Side-chain swaps in an antibody Fv directed at a YcfA family protein

An aspartate near the end of a helix marks this site on a YcfA family protein from Methanomicrobiaceae: the starting antibody Fv engages both its charged side chain and its backbone. All structures and changes in binding described here come from computation, not from measurement.

Target sequence: MSNRKFQKVSSALQKKGFLKENKHHVYYTFQYNGKKTHIYTYLSHSTKEVSPKLRSKMAGQLKIGIEELDRLIDCKMSEEDLTVRYLDAGELE

Starting Fv: VH: EVKLVESGGGLVKPGGSLKLSCAASGFTISDYATSWVRQTPEKRLEWVVSITNKGYAAYLDSVKGRFTVSRDNARNILYLQMTSLRSEDTAMYFCARRIRDKGGSAWGMDVWGAGTSVTVSS VL: DVLMTQTPLSLPVSLGDQASISCRSSQTFVYEDSTNRIDWFLQKPGQSPKLLIYKLSDRASGVPDRFSGSGSGTDFTLKISRVEAEDLGVYYCFQTYYLPSTFGGGTKLEIK

This is the structural model for those sequences.
């Protein structure tokens, strides 16, 4: 696995239902029915490249596999796919 | 008695379409997550699609854009609309209900129909 | 996709024997709730699959206590303490944590 550009990861998460919030870190929180959930990840403001190790940490925080996170980044997994994944797991509502 | 009955299978040529039905009795179909699972002639089982009780659906990549799951809640029926069928779609198609726990999680597949056969050949 | 590899492909037994069927995944199931997403099914000839075990180790309604499921990481096991004639057929493991959900290739339990 190779590094991913920060901008590609950030853009992909936002397109897949994550709300970006610029605080002391850059936070990405999954929204469901217009509300923030407990499912989030964050990146340092200085991050330019997202390594496989960092994507593994992010995948864990997002309660998915690293392969699934990479599919989200590559637009091979939709926001609806992710919603089904979270609903099946009882993470929503 | 809790029961699922599939229908609508048949023989079609590549590029053709079929609409499968899954009639539920003894429970309300929209209260549960439900899946379509197919079994190939080689007896390999393959998950095709799940629809949550909230109506969200996730599909196997090879069927995305060609298959659509839907429900008719008034008739208590789940549908699988299949288009652009290919020879590799040849299988027995089952619908299956998923267990629902107190927390809303979906587990397993506890009720299965007997299946409906789809053959796609030129 | 997560590959679920079952061994053995065929398991000949005598009635009353203990049987053990293995399912190994290509991805580890170590994150919180992931391990509980392993199910086992039995398909008898001419029938649809029937749920035996869900949540890794919970028996479905009506399933005898001679069936037990266990495992962690990449290695999952179904055990039958005393095989009966009604237990013969093909066993499939199934994971629902990673999308797409995937079945194992099956293990045929048969009389030798």
């Amino acid at each position: 696995m190779s590094n991913r550009k920060f901008q590609k990861v950030s853009s992909a998460l936002q397109k897949k239902g994550f709300l970006k919030e610029n605080k002391h870190h850059v936070y990405y929180t999954f929204q469901y029915n217009g509300k923030k959930t407990h499912i989030y990840t964050y990146l340092s403001h200085s991050t330019k490249e997202v390594s496989p190790k960092l994507r593994s940490k992010m995948a864990g925080q997002l309660k998915i596999g690293i392969e699934e996170l990479d599919r989200l980044i590559d637009c091979k997994m939709s926001e609806e796919d992710l919603t089904v994944r979270y609903l099946d797991a009882g993470e929503l509502e | 008695e809790v029961k699922l009955v599939e229908s609508g299978g048949g023989l079609v040529k590549p590029g053709g379409s079929l609409k499968l039905s899954c009639a539920a009795s003894g429970f309300t179909i929209s209260d549960y997550a439900t899946s379509w699972v197919r079994q190939t002639p080689e007896k390999r089982l393959e998950w095709v699609v799940s629809i949550t009780n909230k109506g969200y659906a996730a599909y196997l990549d090879s069927v995305k854009g060609r298959f659509t799951v839907s429900r008719d809640n008034a008739r208590n029926i789940l549908y699988l609309q299949m288009t652009s069928l290919r020879s590799e779609d040849t299988a027995m198609y089952f619908c299956a209900r998923r267990i629902r726990d107190k927390g809303g999680s979906a587990w397993g597949m506890d009720v299965w129909g007997a299946g409906t056969s789809v053959t796609v050949s030129s | 996709d997560v590959l679920m590899t079952q061994t053995p492909l065929s398991l000949p037994v005598s009635l009353g024997d203990q049987a053990s069927i293995s399912c190994r995944s290509s991805q580890t199931f170590v994150y919180e709730d992931s391990t509980n997403r392993i199910d086992w099914f039995l398909q008898k000839p001419g029938q649809s699959p029937k749920l035996l075990i869900y949540k890794l180790s919970d028996r479905a309604s009506g399933v005898p206590d001679r069936f037990s499921g266990s495992g962690s990481g990449t290695d999952f096991t179904l055990k039958i303490s005393r095989v009966e004639a009604e237990d013969l057929g093909v066993y499939y493991c199934f994971q629902t944590y990673y999308l797409p959900s995937t079945f194992g290739g099956g293990t045929k339990l048969e009389i030798k």

Numbering is sequential along each chain; binder residues are labelled VH or VL, and unlabelled residues are the target's. The aspartate, Asp88, forms a salt bridge with VH Arg98 and a backbone hydrogen bond with VH Ala106. Each candidate is made from, and compared with, the best design so far, called the working design.

(1) VL L99W comes out far behind in the prediction. The original CDR-L3 leucine rests against Met77 and Asp81, and its backbone hydrogen-bonds to Glu68. With tryptophan the complex cannot be modelled reliably, perhaps because the indole is too large for this space.

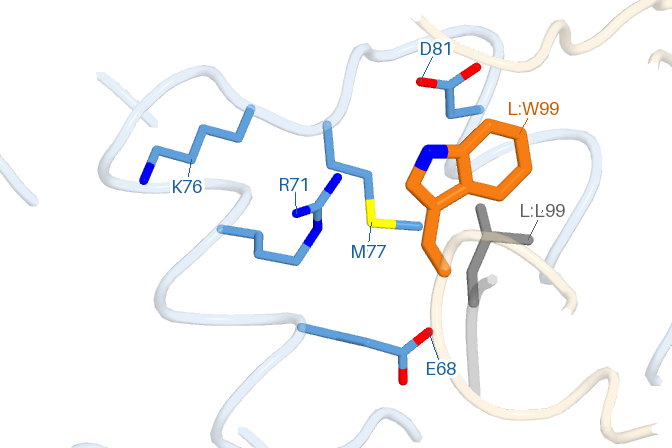
VL L99W near Glu68, Met77 and Asp81, with the old side chain gray, the new one orange and target residues blue. Dashes in these pictures mark polar contacts in a single prediction; some don't hold up in repeat predictions, and the text doesn't count them.

(2) VH R98Q/G104R is predicted to diminish binding greatly. In CDR-H3, glutamine removes the charge that pairs with Asp88, while arginine replaces a glycine that grazes Leu87. No dependable binding geometry emerges, and either the lost charge or the added bulk could be responsible.

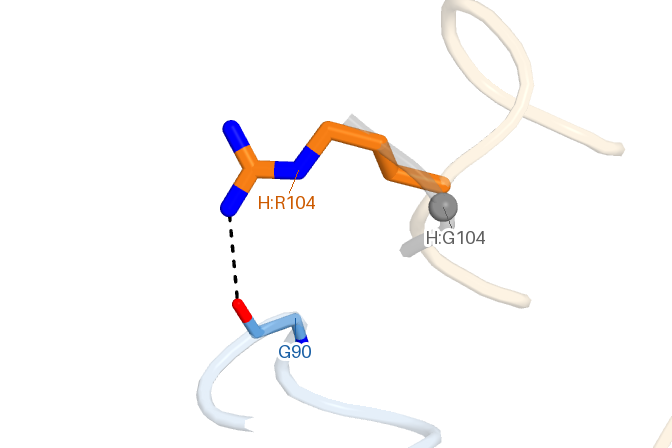
VH G104R beside target Gly90.

(3) VL Y97L/Y98F leaves predicted affinity about the same and is not retained. VL Leu97 keeps the backbone hydrogen bond to Arg85 without the tyrosine's packing, VL Phe98 still lies against Gly65 and Glu68, and VH Ser105 gains a hydrogen bond to the Ala89 backbone. Neither tyrosine hydroxyl appears essential.

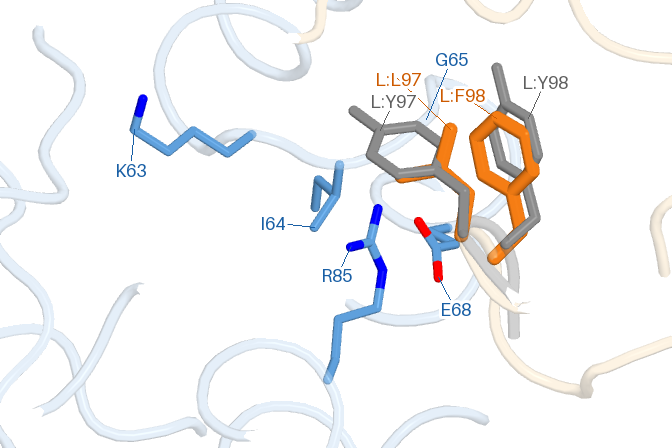
VL Y97L/Y98F with target Gly65, Glu68 and Arg85.

(4) VH S105F gives a large predicted loss. The serine sits in light contact with Leu87 through Gly90, where the helix turns into a loop. The variant has no trustworthy placement on the target, suggesting that the phenyl ring is poorly accommodated.

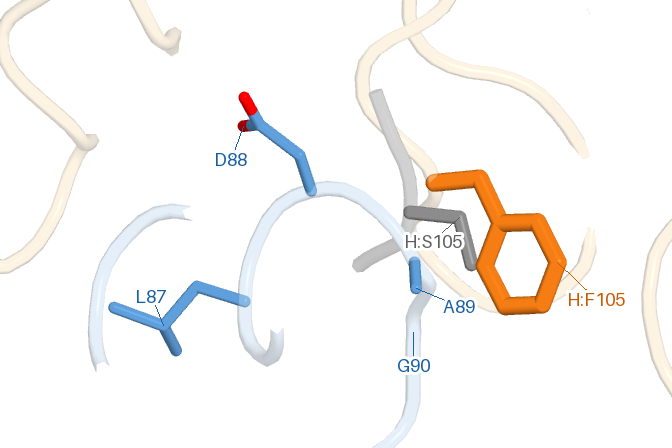
VH S105F alongside target Leu87, Asp88, Ala89 and Gly90.

(5) With VH Y56G/A106K, the candidate is expected to be a much weaker binder. Glycine removes a CDR-H2 ring that covers target Tyr32, Glu80, Thr83 and Leu87, and lysine puts a long, charged side chain at the backbone link to Asp88. The resulting model is too uncertain to separate these effects.

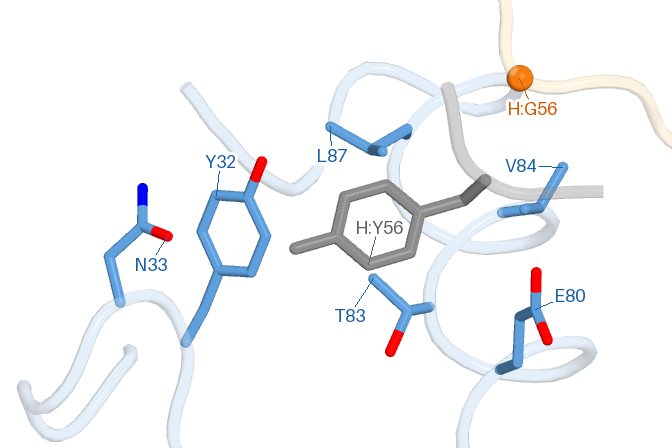
VH Y56G facing target Tyr32, Glu80, Thr83 and Leu87.

(6) VL E32Y/Y97F comes out ahead in the prediction and becomes the working design. In CDR-L1, VL position 32 trades a salt bridge with Lys63 for packing and a hydrogen bond with Arg85. VL Phe97 keeps its backbone bond to Arg85 but loses the packing there. Tyrosine suits an arginine neighbour by offering both a flat face and a hydroxyl, although neither swap is tested alone.

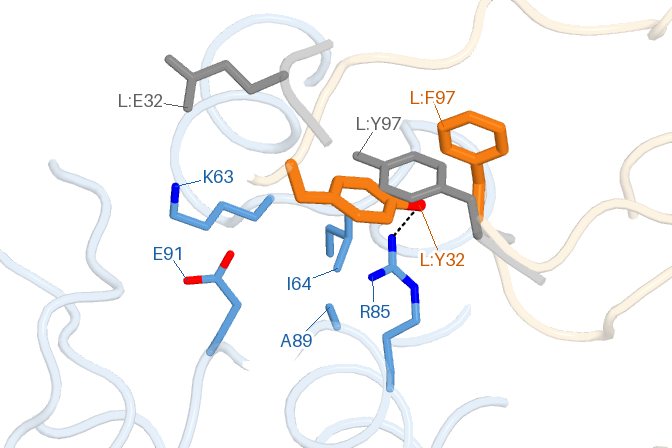
VL E32Y/Y97F with target Lys63, Arg85 and Glu91.

(7) For VH Y56T, predicted affinity is much lower. Threonine touches Glu80, Thr83 and Val84 but no longer reaches target Tyr32 or Leu87, and the backbone bond from VH Ala57 to Glu80 disappears. An unfavorable approach of VH Lys64 to Arg71 also goes, apparently without making up for the ring's broad coverage.

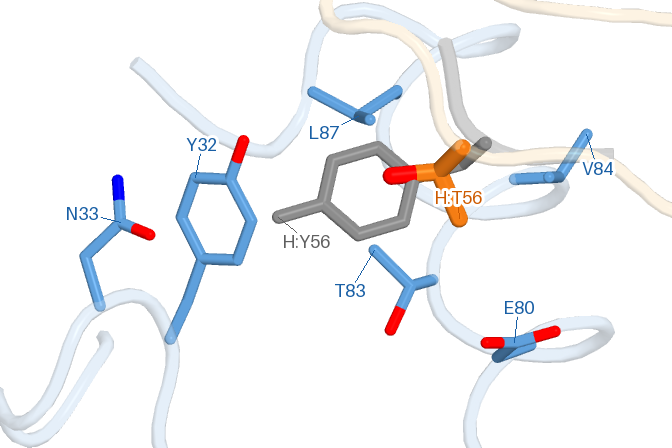
VH Y56T among target Tyr32, Glu80, Thr83, Val84 and Leu87.

(8) VH S105W is predicted to diminish binding. Tryptophan lies against Leu87 and Asp88 but gives up the serine's hydrogen bond to the Ala89 backbone. Backbone bonds from VH Ala106 to Asp88 and from VL Leu99 to Arg71 are lost too. As with phenylalanine, bulk here seems to disturb the fit.

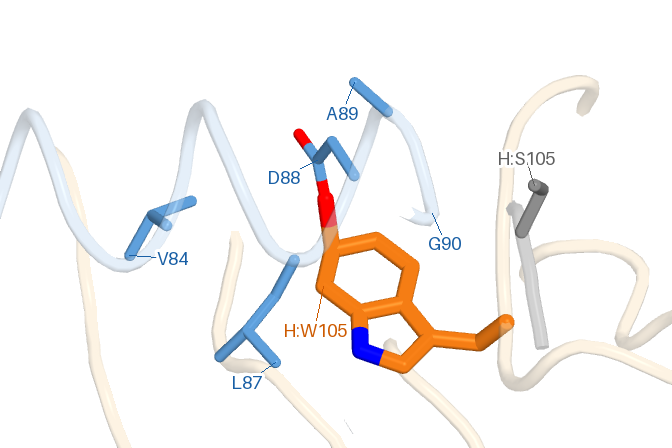
VH S105W next to target Leu87, Asp88 and Ala89.

(9) VH T52I/VL D33N produces a large predicted loss. The threonine contacts Val84 and Leu87, whereas isoleucine retains only Leu87. VL Asn33 loses the aspartate's marginal contact with Ala89, and VL Phe97 gains packing against Arg85. This candidate alone cannot assign the loss to either swap.

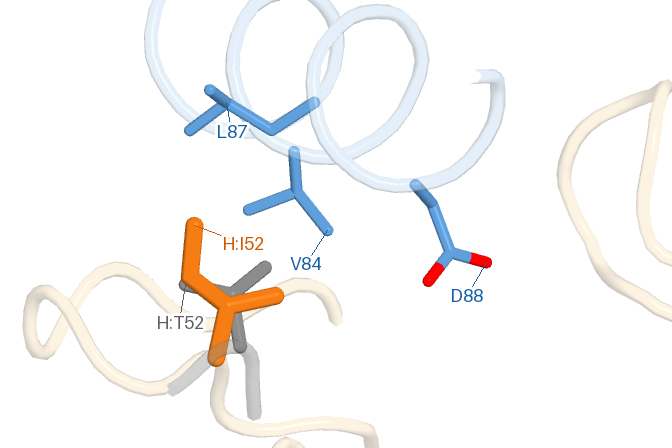
VH T52I with target Val84, Leu87 and Asp88.

(10) VH T52I on its own comes out far behind in the prediction, so it could account for the preceding result. Isoleucine here contacts both Val84 and Leu87, but the backbone bond between VH Ala106 and Asp88 is lost. Threonine's smaller size or its hydroxyl may matter, despite the hydrophobic neighbours.

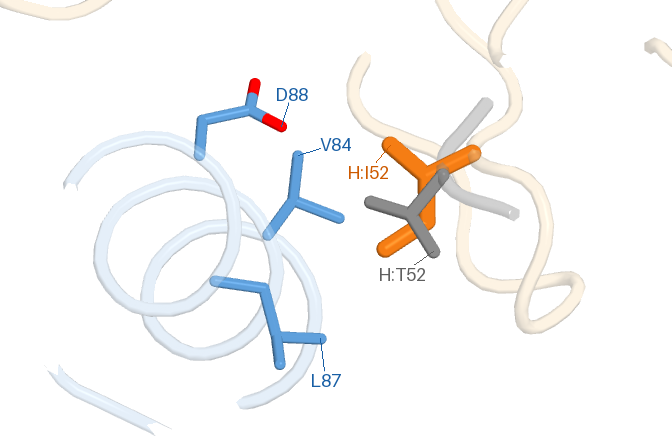
VH T52I beside target Val84, Leu87 and Asp88.

(11) VH A106V is predicted to boost binding and is carried forward. Like alanine, valine lies against Asp88 and shares a backbone hydrogen bond with it, while the bond from VL Leu99 to Arg71 drops out. These contacts do not explain the gain; the branched side chain may fill space better or stiffen the loop.

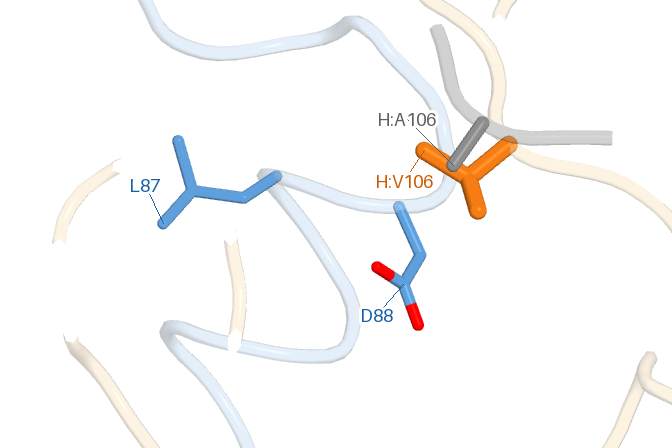
VH A106V near target Leu87 and Asp88.

(12) With VH G104L, predicted affinity is far lower. Glycine brushes Leu87 and Gly90, and leucine only Gly90. Hydrogen bonds from VH Ser105 to the Ala89 backbone and from VL Tyr32 to Arg85 vanish. Glycine may permit a CDR-H3 conformation that larger residues cannot easily adopt.

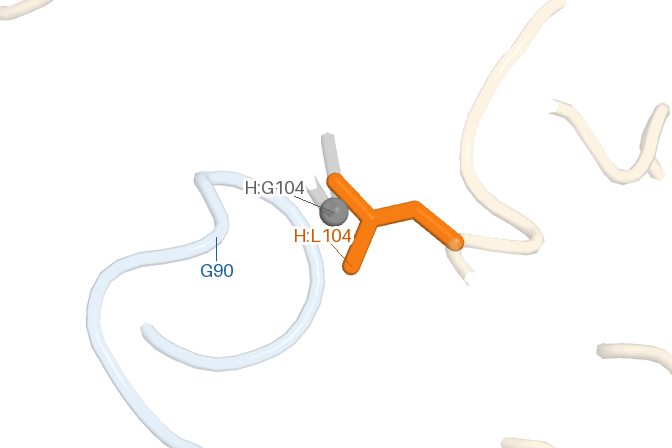
VH G104L next to target Gly90.

(13) VH K54R/G104L is expected to make a much weaker binder. The lysine originally leans on Leu87, and the glycine skims Leu87 and Gly90; after the swaps, no reliable complex is predicted. Because the leucine is already unfavorable alone, little can be concluded about the arginine.

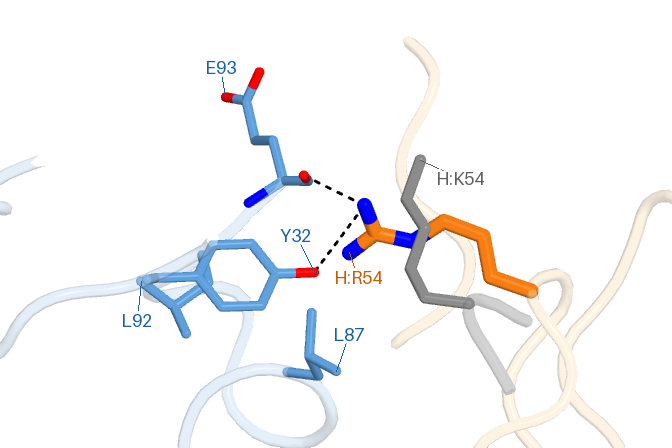
VH K54R with target Tyr32, Leu87, Leu92 and Glu93.

(14) VH S105A/VL F29L yields a predicted gain, and both swaps enter the working design. Alanine gives up the hydrogen bond to the Ala89 backbone and only grazes Asp88 through Gly90, while VL position 29 has no persistent target contact before or after. VL Tyr31 gains packing and a hydrogen bond with Glu91, and VL Tyr32 loses its bond to Arg85. A shift of CDR-L1 is plausible, but either swap could cause it.

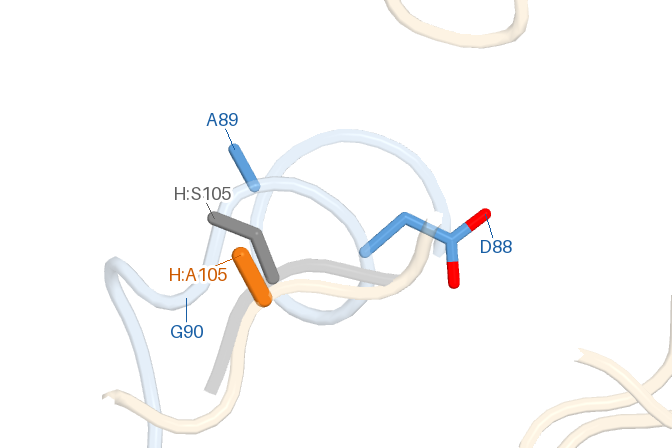
VH S105A alongside target Asp88, Ala89 and Gly90.

(15) VH G103R/VL L99I comes out about level in the prediction, and the working design is unchanged. Arginine, like glycine, makes only glancing contact with Gly90. Isoleucine preserves the backbone bonds to Glu68 and Arg71 and the packing against Asp81 and Arg85, adding Val84. A side chain of leucine's size thus seems tolerated.

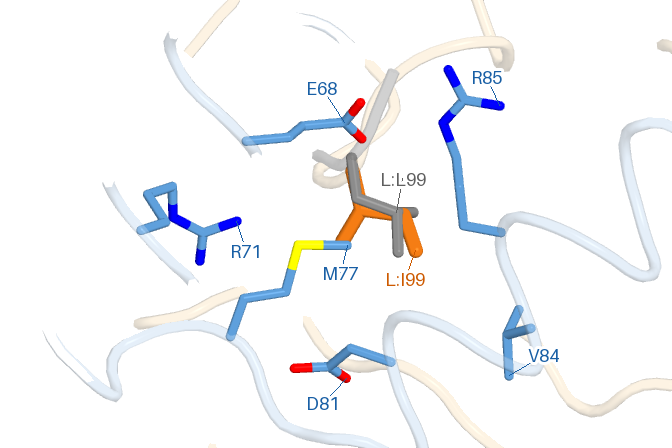
VL L99I among target Glu68, Arg71, Asp81, Val84 and Arg85.

(16) VL Y31Q/Y32D brings a predicted loss. Both tyrosines rest against Lys63 and Glu91 and hydrogen-bond to Glu91, with VL Tyr31 also reaching Ala89. Neither replacement holds a lasting contact, although VL Arg37 gains a hydrogen bond to the Asp88 backbone. Lost aromatic surface is a likely cause, and the new aspartate may also repel Glu91.

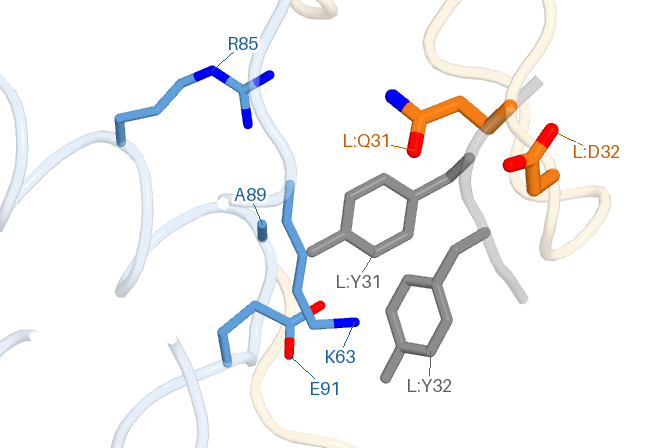
VL Y31Q/Y32D with target Lys63, Ala89 and Glu91.

The best design overall is candidate 14, which carries VH S105A/A106V and VL F29L/E32Y/Y97F. Its predicted affinity is far higher than that of the starting Fv, and its interface is modelled with confidence.

Final Fv: VH: EVKLVESGGGLVKPGGSLKLSCAASGFTISDYATSWVRQTPEKRLEWVVSITNKGYAAYLDSVKGRFTVSRDNARNILYLQMTSLRSEDTAMYFCARRIRDKGGAVWGMDVWGAGTSVTVSS VL: DVLMTQTPLSLPVSLGDQASISCRSSQTLVYYDSTNRIDWFLQKPGQSPKLLIYKLSDRASGVPDRFSGSGSGTDFTLKISRVEAEDLGVYYCFQTFYLPSTFGGGTKLEIK

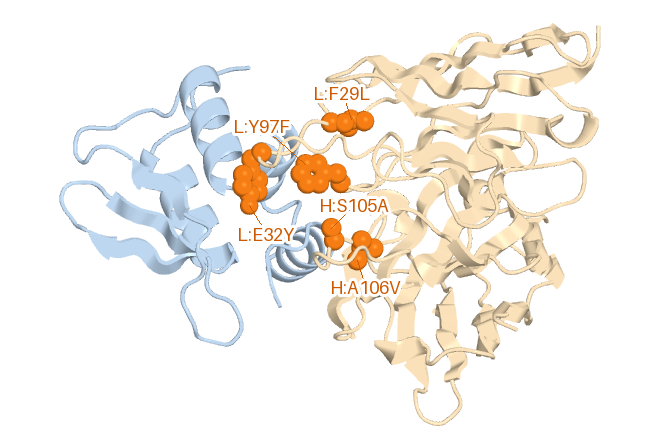
The whole final complex, with the target pale blue, the binder pale orange and side chains that differ from the start as orange spheres.

The predictions favor a binder that covers the target helix from Glu80 to Ala89 and meets Asp88 with both a positive charge, VH Arg98, and a backbone hydrogen bond from VH position 106, where valine is preferred to alanine. Along the helix, they favor a broad aromatic side chain at VH position 56 and a small polar threonine at VH position 52. Near its end, they favor compact CDR-H3 residues: glycine at VH position 104 and alanine or serine at VH position 105.

On the light chain, the favored arrangement has VL Tyr31 and VL Tyr32 against Lys63 and Glu91, a ring at VL position 98 over Gly65 and Glu68, and leucine or isoleucine at VL position 99. VL position 97 bonds to Arg85 through its backbone and appears to accept several side chains. The predictions argue against aromatic bulk at VH position 105, tryptophan at VL position 99, isoleucine at VH position 52, enlarging VH Gly104 and shortening VH Tyr56. Paired swaps also suggest avoiding the loss of the VH Arg98 charge or of the CDR-L1 tyrosines.